Mutating an antibody Fv against an actinomycete polyketide cyclase

The target is a polyketide cyclase from Actinomycetes, possibly a single domain of it: MWTFEHSVETPAEPAAIWRLYTDVSRWPTWNNAVEQVRLNGPFTAGATGELTPTGQEPLPLRIADATENTGYVSETEIADTVTLRLVNTLTALPNGRTRITHRAELVGPAADHFGHSFGPALTAGIPRSVETLAALAERED

The starting antibody Fv has these heavy (HC) and light (LC) variable domains: VH: QVQLVQSGAEVKKPGASVKVSCKASGYTAVLFYMHWVRQAPGQGLEWIGEFNGVLGETNYNEKFKSKATMTVDTSTNTAYMELSSLRSEDTAVYYCASRDSVRDRRALRYWGQGTLVTVSS VL: DIQMTQSPSSLSASVGDRVTITCSASSSVDYVYWYQQKPGKAPKLLIYDTSNLASGVPSRFSGSGSGTDYTFTISSLQPEDIATYYCQQGDSFPWTFGQGTKVEIK

The site combines a largely hydrophobic helical surface, including F114, F118 and L122, with an acidic stretch from E77 to D80 and a loop from T54 to P58. The starting contacts come from the HC, with none from the LC. Numbering is sequential along each chain, rather than by an antibody scheme, and residues without a chain label are the target's. All structures and binding effects here are computed, not measured. Each trial mutates the working design, meaning the best one so far.

Trial 1 makes HC Y27T in CDR-H1, and predicted affinity rises relative to the starting design. The tyrosine packs against G55 and Q56, whereas threonine both packs against Q56 and hydrogen bonds to it. HC V2 now covers G55, although HC V54 loses A79. A short side chain with a hydroxyl seems well placed for the glutamine's amide. The mutation is carried forward.

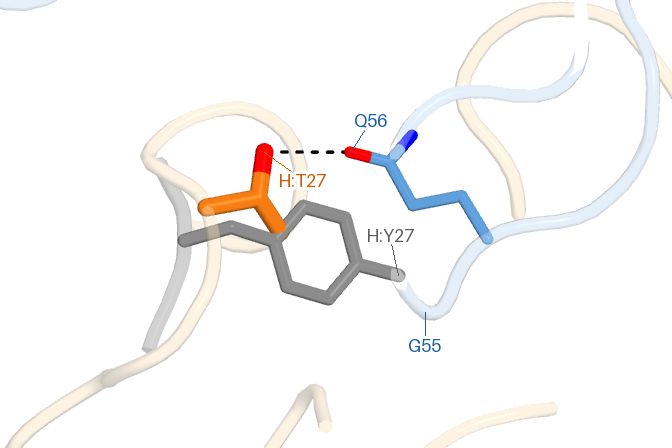
HC Y27T beside target G55 and Q56, with the old side chain in gray, the new one in orange and target residues in blue. Throughout, dashed lines are the polar contacts of just the one model drawn; the text goes by what most predictions agree on, which may be fewer bonds.

Trial 2 pairs HC L55I in CDR-H2 with HC R105K in CDR-H3, and the pair is predicted to improve on the working design. Isoleucine, like leucine, only grazes A110 and H113. Lysine keeps the salt bridge to D80 and adds packing against it, while HC V54 regains A79. A closer fit around D80 may be the reason, but the two effects cannot be separated. Both mutations join the working design.

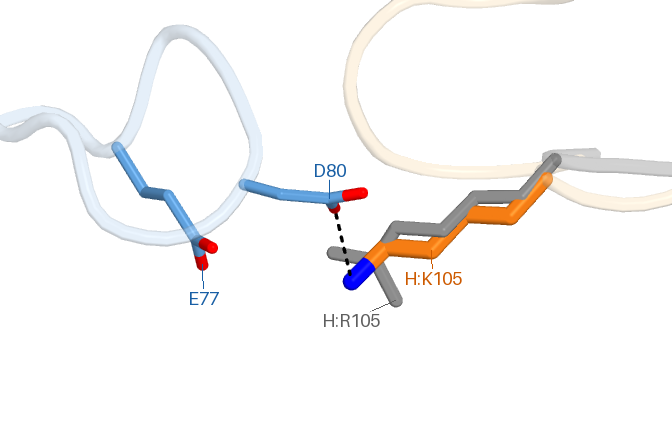
HC R105K with target E77 and D80.

Trial 3 combines HC F32L in CDR-H1 with HC K105T, and the model suggests much lower affinity than before. The phenylalanine lies against A79, F114, F118 and L122, and the lysine pairs with D80. The variant has no reliably predicted binding position, so its contacts cannot be read. Losing the ring, the charge or both could be responsible. Neither mutation is kept.

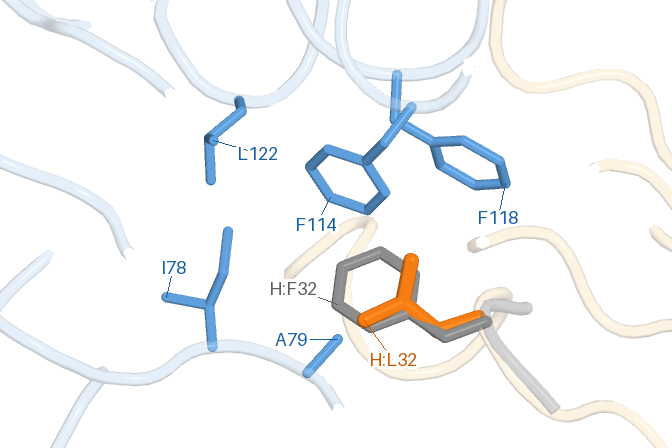
HC F32L amid target I78, A79, F114, F118 and L122.

In trial 4, HC T27R with HC F32H brings a loss in predicted engagement of the target. Arginine trades the hydrogen bond to Q56 for one to the T54 backbone and packs against both residues. Histidine retains F114 and F118 but not A79 or L122, perhaps because a smaller, polar ring fills this hydrophobic patch less well. HC R103 gains P58, while HC T28 loses F118 and HC S101 loses its bond to the I78 backbone. The pair is dropped, with neither singled out as the cause.

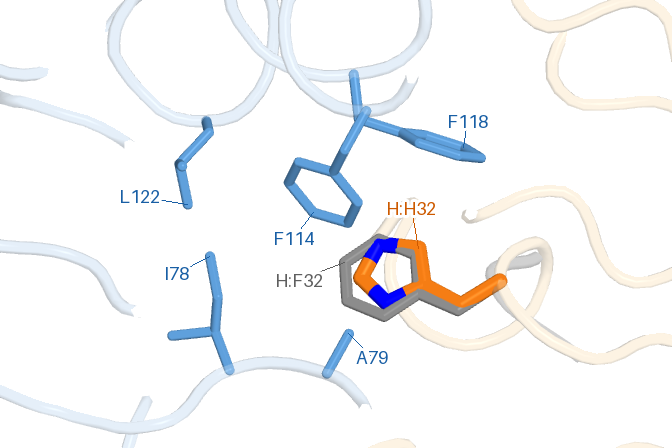
HC F32H with target I78, A79, F114, F118 and L122.

Trial 5 makes HC V102W in CDR-H3, and predicted affinity falls relative to the working design. Valine sits against L59, E77 and I78. Tryptophan keeps L59 and reaches P60 but leaves the other two. HC D100 gains packing on E57, and HC K105 loses its packing on D80. The indole is probably too large for the valine's niche, and valine stays.

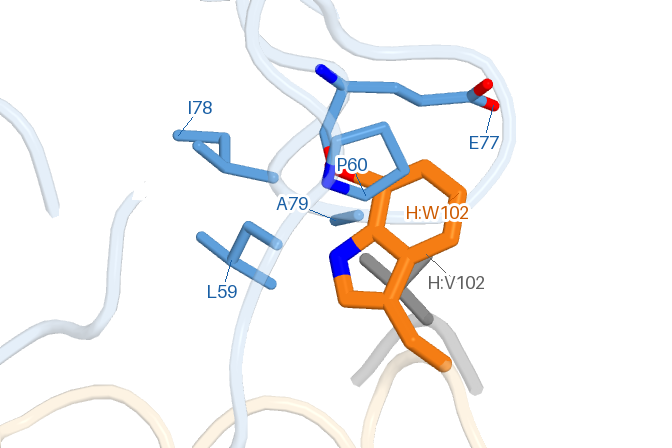
HC V102W among target L59, P60, E77, I78 and A79.

Trial 6 tries HC V54I with HC I55L, both in CDR-H2, and the computed result is worse than the working design. Isoleucine at HC 54 touches A79 and F114 just as valine does, and the restored leucine at HC 55 still only skims A110 and H113. The contacts do not explain the decline, and both mutations are set aside.

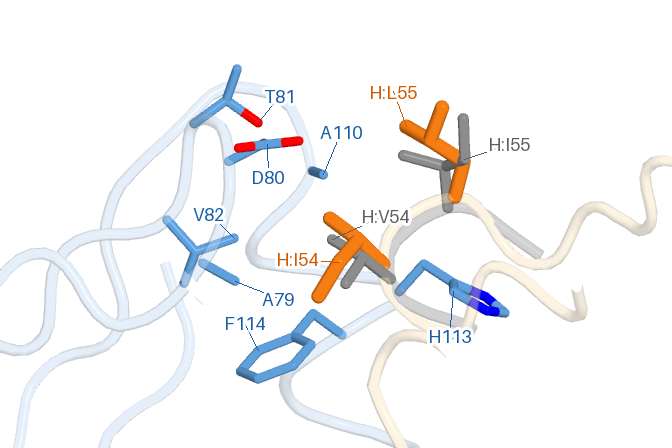
HC V54I and HC I55L near target A79, D80, V82, A110, H113 and F114.

Trial 7 introduces HC G56L in CDR-H2 and HC S101K in CDR-H3, which the model suggests leave affinity far lower. Leucine packs against H113, which glycine only brushes here. Lysine gives up serine's hydrogen bond to the I78 backbone, bonding to Q56 instead and lying along L59 and I78. HC T28 also gains L122. The extra contacts may fail to repay the lost backbone bond, or the loop may need glycine's flexibility. Neither mutation is retained.

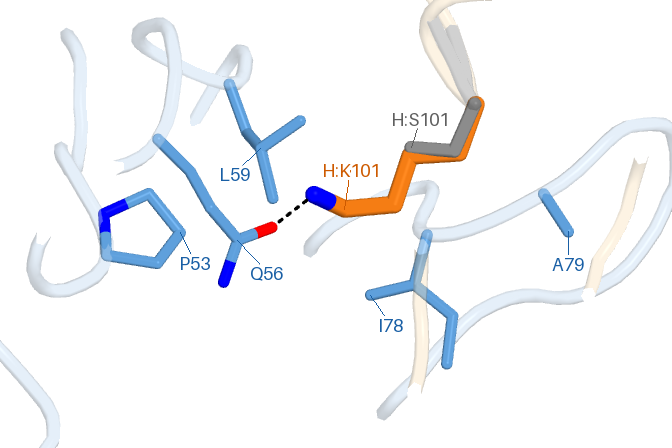
HC S101K with target P53, Q56, L59, I78 and A79.

In trial 8, the outcome of HC L31R in CDR-H1 is a large loss of predicted binding. Arginine packs against F118 as leucine does, but HC T28 loses that ring and framework residue HC T74 loses its hydrogen bond to the S117 backbone. A long, charged side chain beside this hydrophobic surface may unsettle the neighboring contacts. Leucine remains.

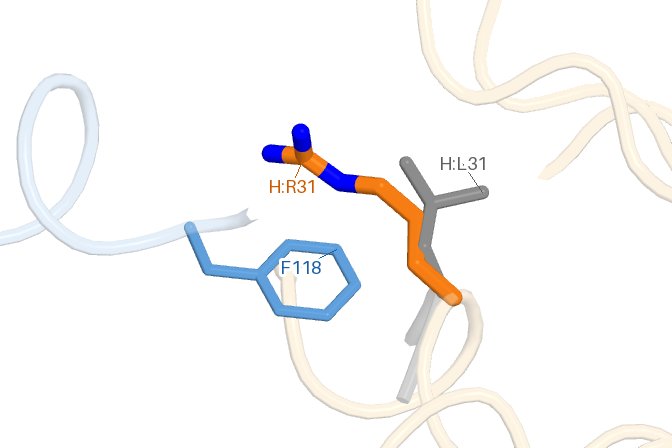
HC L31R next to target F118.

Trial 9 combines HC V54W with HC V102Y, and predicted affinity drops sharply relative to the working design. The valine at HC 54 rests on A79 and F114, and the one at HC 102 on L59, E77 and I78. With aromatics in their place, the model finds no dependable arrangement of the complex. Crowding is plausible, in line with HC V102W, though either mutation could dominate. Both are discarded.

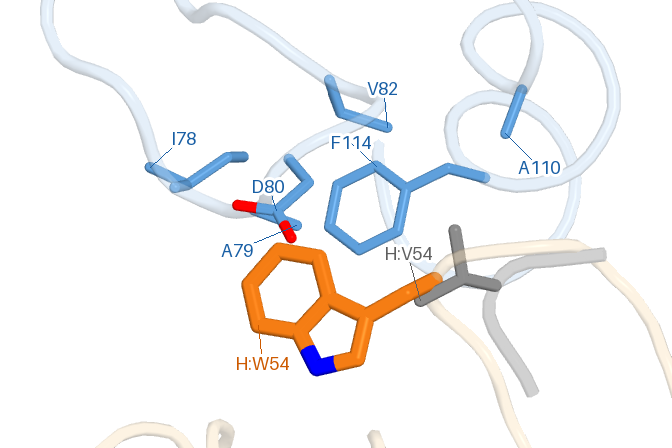
HC V54W near target I78, A79, D80, V82, A110 and F114.

Trial 10 makes HC D100E in CDR-H3, which is computed to be about equivalent to the working design. Aspartate hardly reaches E57. The longer glutamate packs against it but also brings two negative charges close together, so packing and repulsion may cancel. Aspartate is kept.

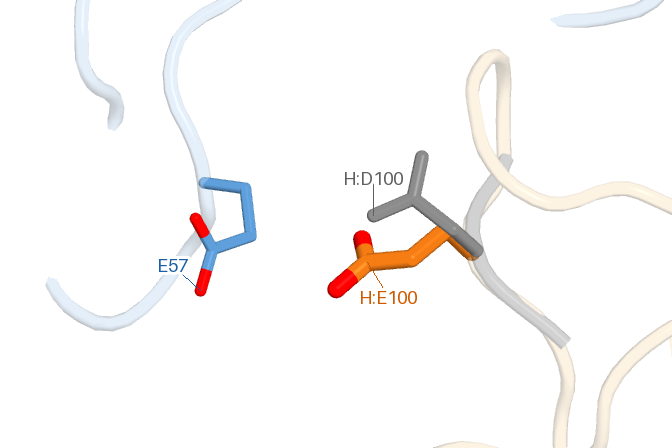
HC D100E beside target E57.

Trial 11 tests HC V102I, and the model suggests that affinity stays about where it was. Isoleucine preserves the contacts with L59, E77 and I78 and adds A79. The niche apparently accepts one more carbon on a branched side chain without rewarding it. The working design keeps valine.

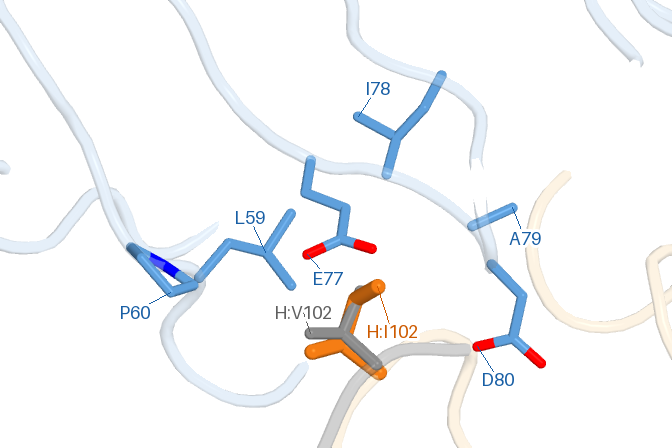
HC V102I among target L59, P60, E77, I78, A79 and D80.

In trial 12, HC G26L in CDR-H1 with HC S101T improves predicted engagement of the target. Glycine just brushes T54, and leucine is similarly marginal at T54 and G55. Threonine preserves serine's hydrogen bond to the I78 backbone. The new packing appears nearby, with HC T28 on L122, HC A29 on Q56 and HC D100 on E57. The loops may be settling more closely onto the target, though neither mutation can be credited alone. Both are carried forward.

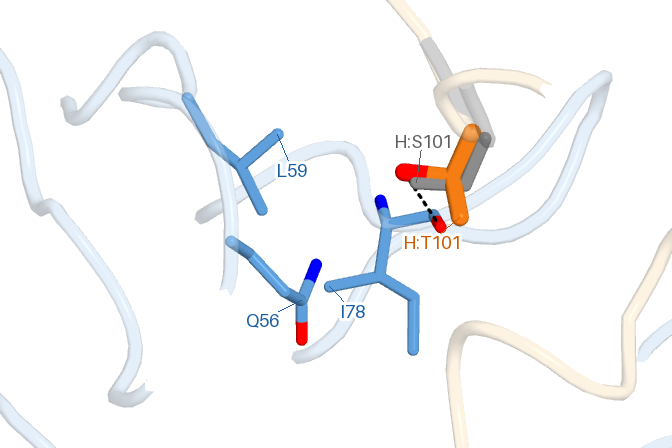
HC S101T with target Q56, L59 and I78.

Trial 13 pairs HC L31F with HC F32V, and predicted affinity is greatly reduced relative to the working design. Phenylalanine at HC 31 scarcely meets F118, where leucine packs. Valine at HC 32 holds F114 and F118 but loses A79 and L122. Contacts from HC T28 to L122, HC A29 to Q56 and HC V54 to A79 also disappear. Moving the ring one position along seems not to reproduce the fit, and the pair is dropped.

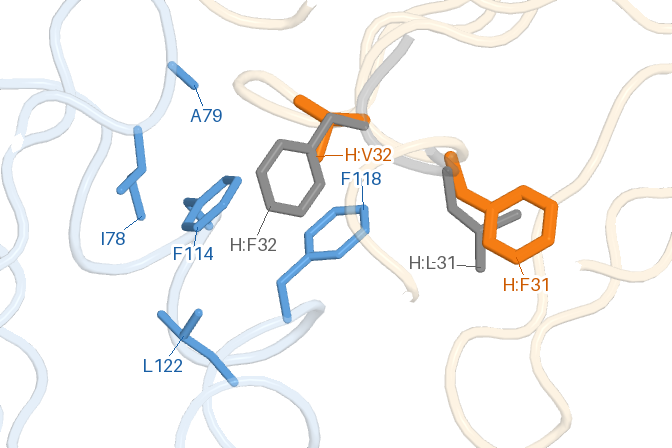
HC L31F and HC F32V with target I78, A79, F114, F118 and L122.

Trial 14 repeats HC D100E on the updated working design, and the two come out about equal in the prediction. Aspartate now packs against E57 already. Glutamate does too, with the like charges close together, and its extra length offers no evident advantage. Aspartate stays.

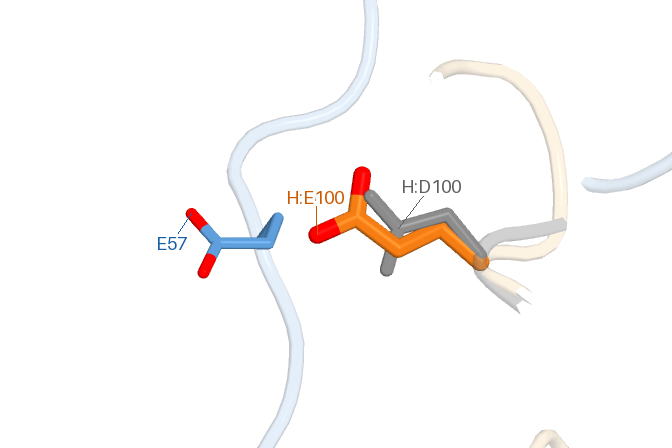
HC D100E and target E57.

Trial 15 combines HC Y33S in CDR-H1 with HC I55F, and the model suggests far weaker binding. Tyrosine packs against A79 and hydrogen bonds to the D80 backbone, while serine makes no consistent contact. Phenylalanine packs on A110, which isoleucine only grazes, and HC V102 gains A79. However, HC D100 loses E57 and HC T101 loses its bond to I78. Losing two backbone bonds probably outweighs the new packing, though the mutations are not tested apart. Neither is kept.

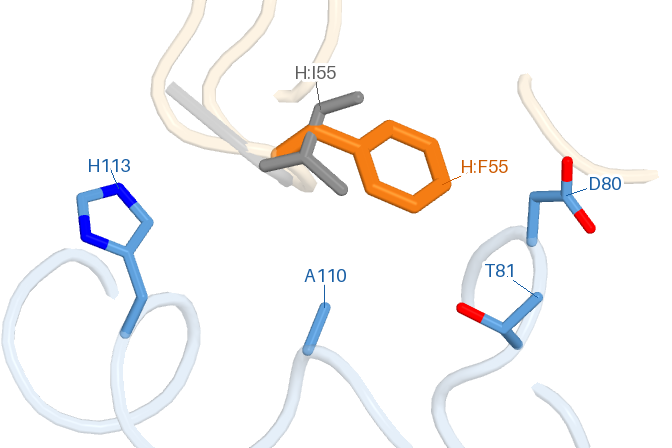
HC I55F near target D80, T81, A110 and H113.

In trial 16, the outcome of HC L31V is a loss in predicted engagement. Valine barely reaches F118, against which leucine packs, and HC T28 loses L122. Together with the arginine result, this suggests that the position needs both leucine's reach and its nonpolar tip. Leucine is retained.

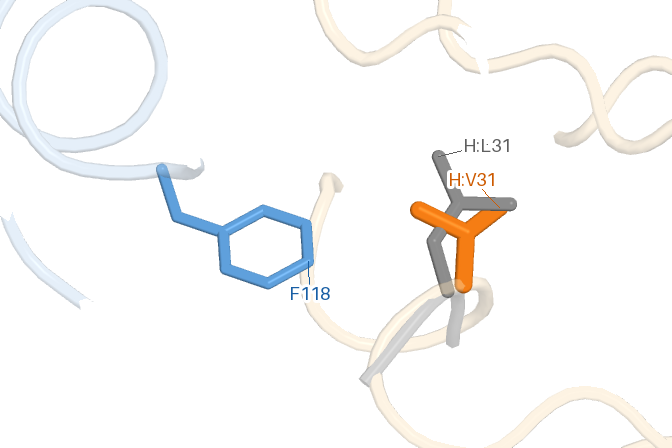
HC L31V beside target F118.

The best design overall comes from trial 12 and carries HC G26L, Y27T, L55I, S101T and R105K, with the LC unchanged. It has a confidently modelled interface and is predicted to bind far better than the start: VH: QVQLVQSGAEVKKPGASVKVSCKASLTTAVLFYMHWVRQAPGQGLEWIGEFNGVIGETNYNEKFKSKATMTVDTSTNTAYMELSSLRSEDTAVYYCASRDTVRDKRALRYWGQGTLVTVSS VL: DIQMTQSPSSLSASVGDRVTITCSASSSVDYVYWYQQKPGKAPKLLIYDTSNLASGVPSRFSGSGSGTDYTFTISSLQPEDIATYYCQQGDSFPWTFGQGTKVEIK

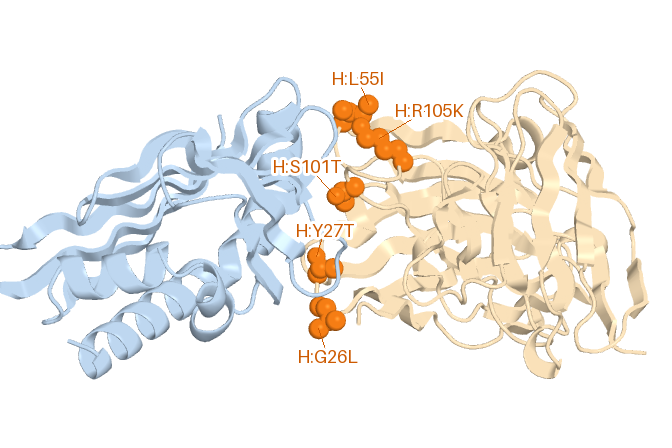
The whole final complex, with the target in pale blue, the binder in pale orange and side chains that differ from the start as orange spheres.

Against this target, the predictions favor close hydrophobic packing on the helical surface, with leucine at HC 31 on F118 and phenylalanine at HC 32 spanning A79, F114, F118 and L122. They favor compact branched residues on either side of I78 and A79: valine at HC 54, and valine or isoleucine at HC 102. Polar contacts surround this core. Threonine at HC 27 bonds to Q56, while HC Y33, HC G56, HC T74 and HC T101 bond to the backbones of D80, H113, S117 and I78, respectively. Positive side chains at HC 99 and HC 105 pair with D80, and HC 100 accepts either acidic residue.

The predictions disfavor arginine or valine at HC 31 and tryptophan at HC 102. On the less certain evidence of paired mutations, they also argue against shrinking HC F32 or HC Y33, enlarging HC V54 or HC G56, removing the charge at HC 105, and trading a hydrogen bond to the I78 backbone for extra packing.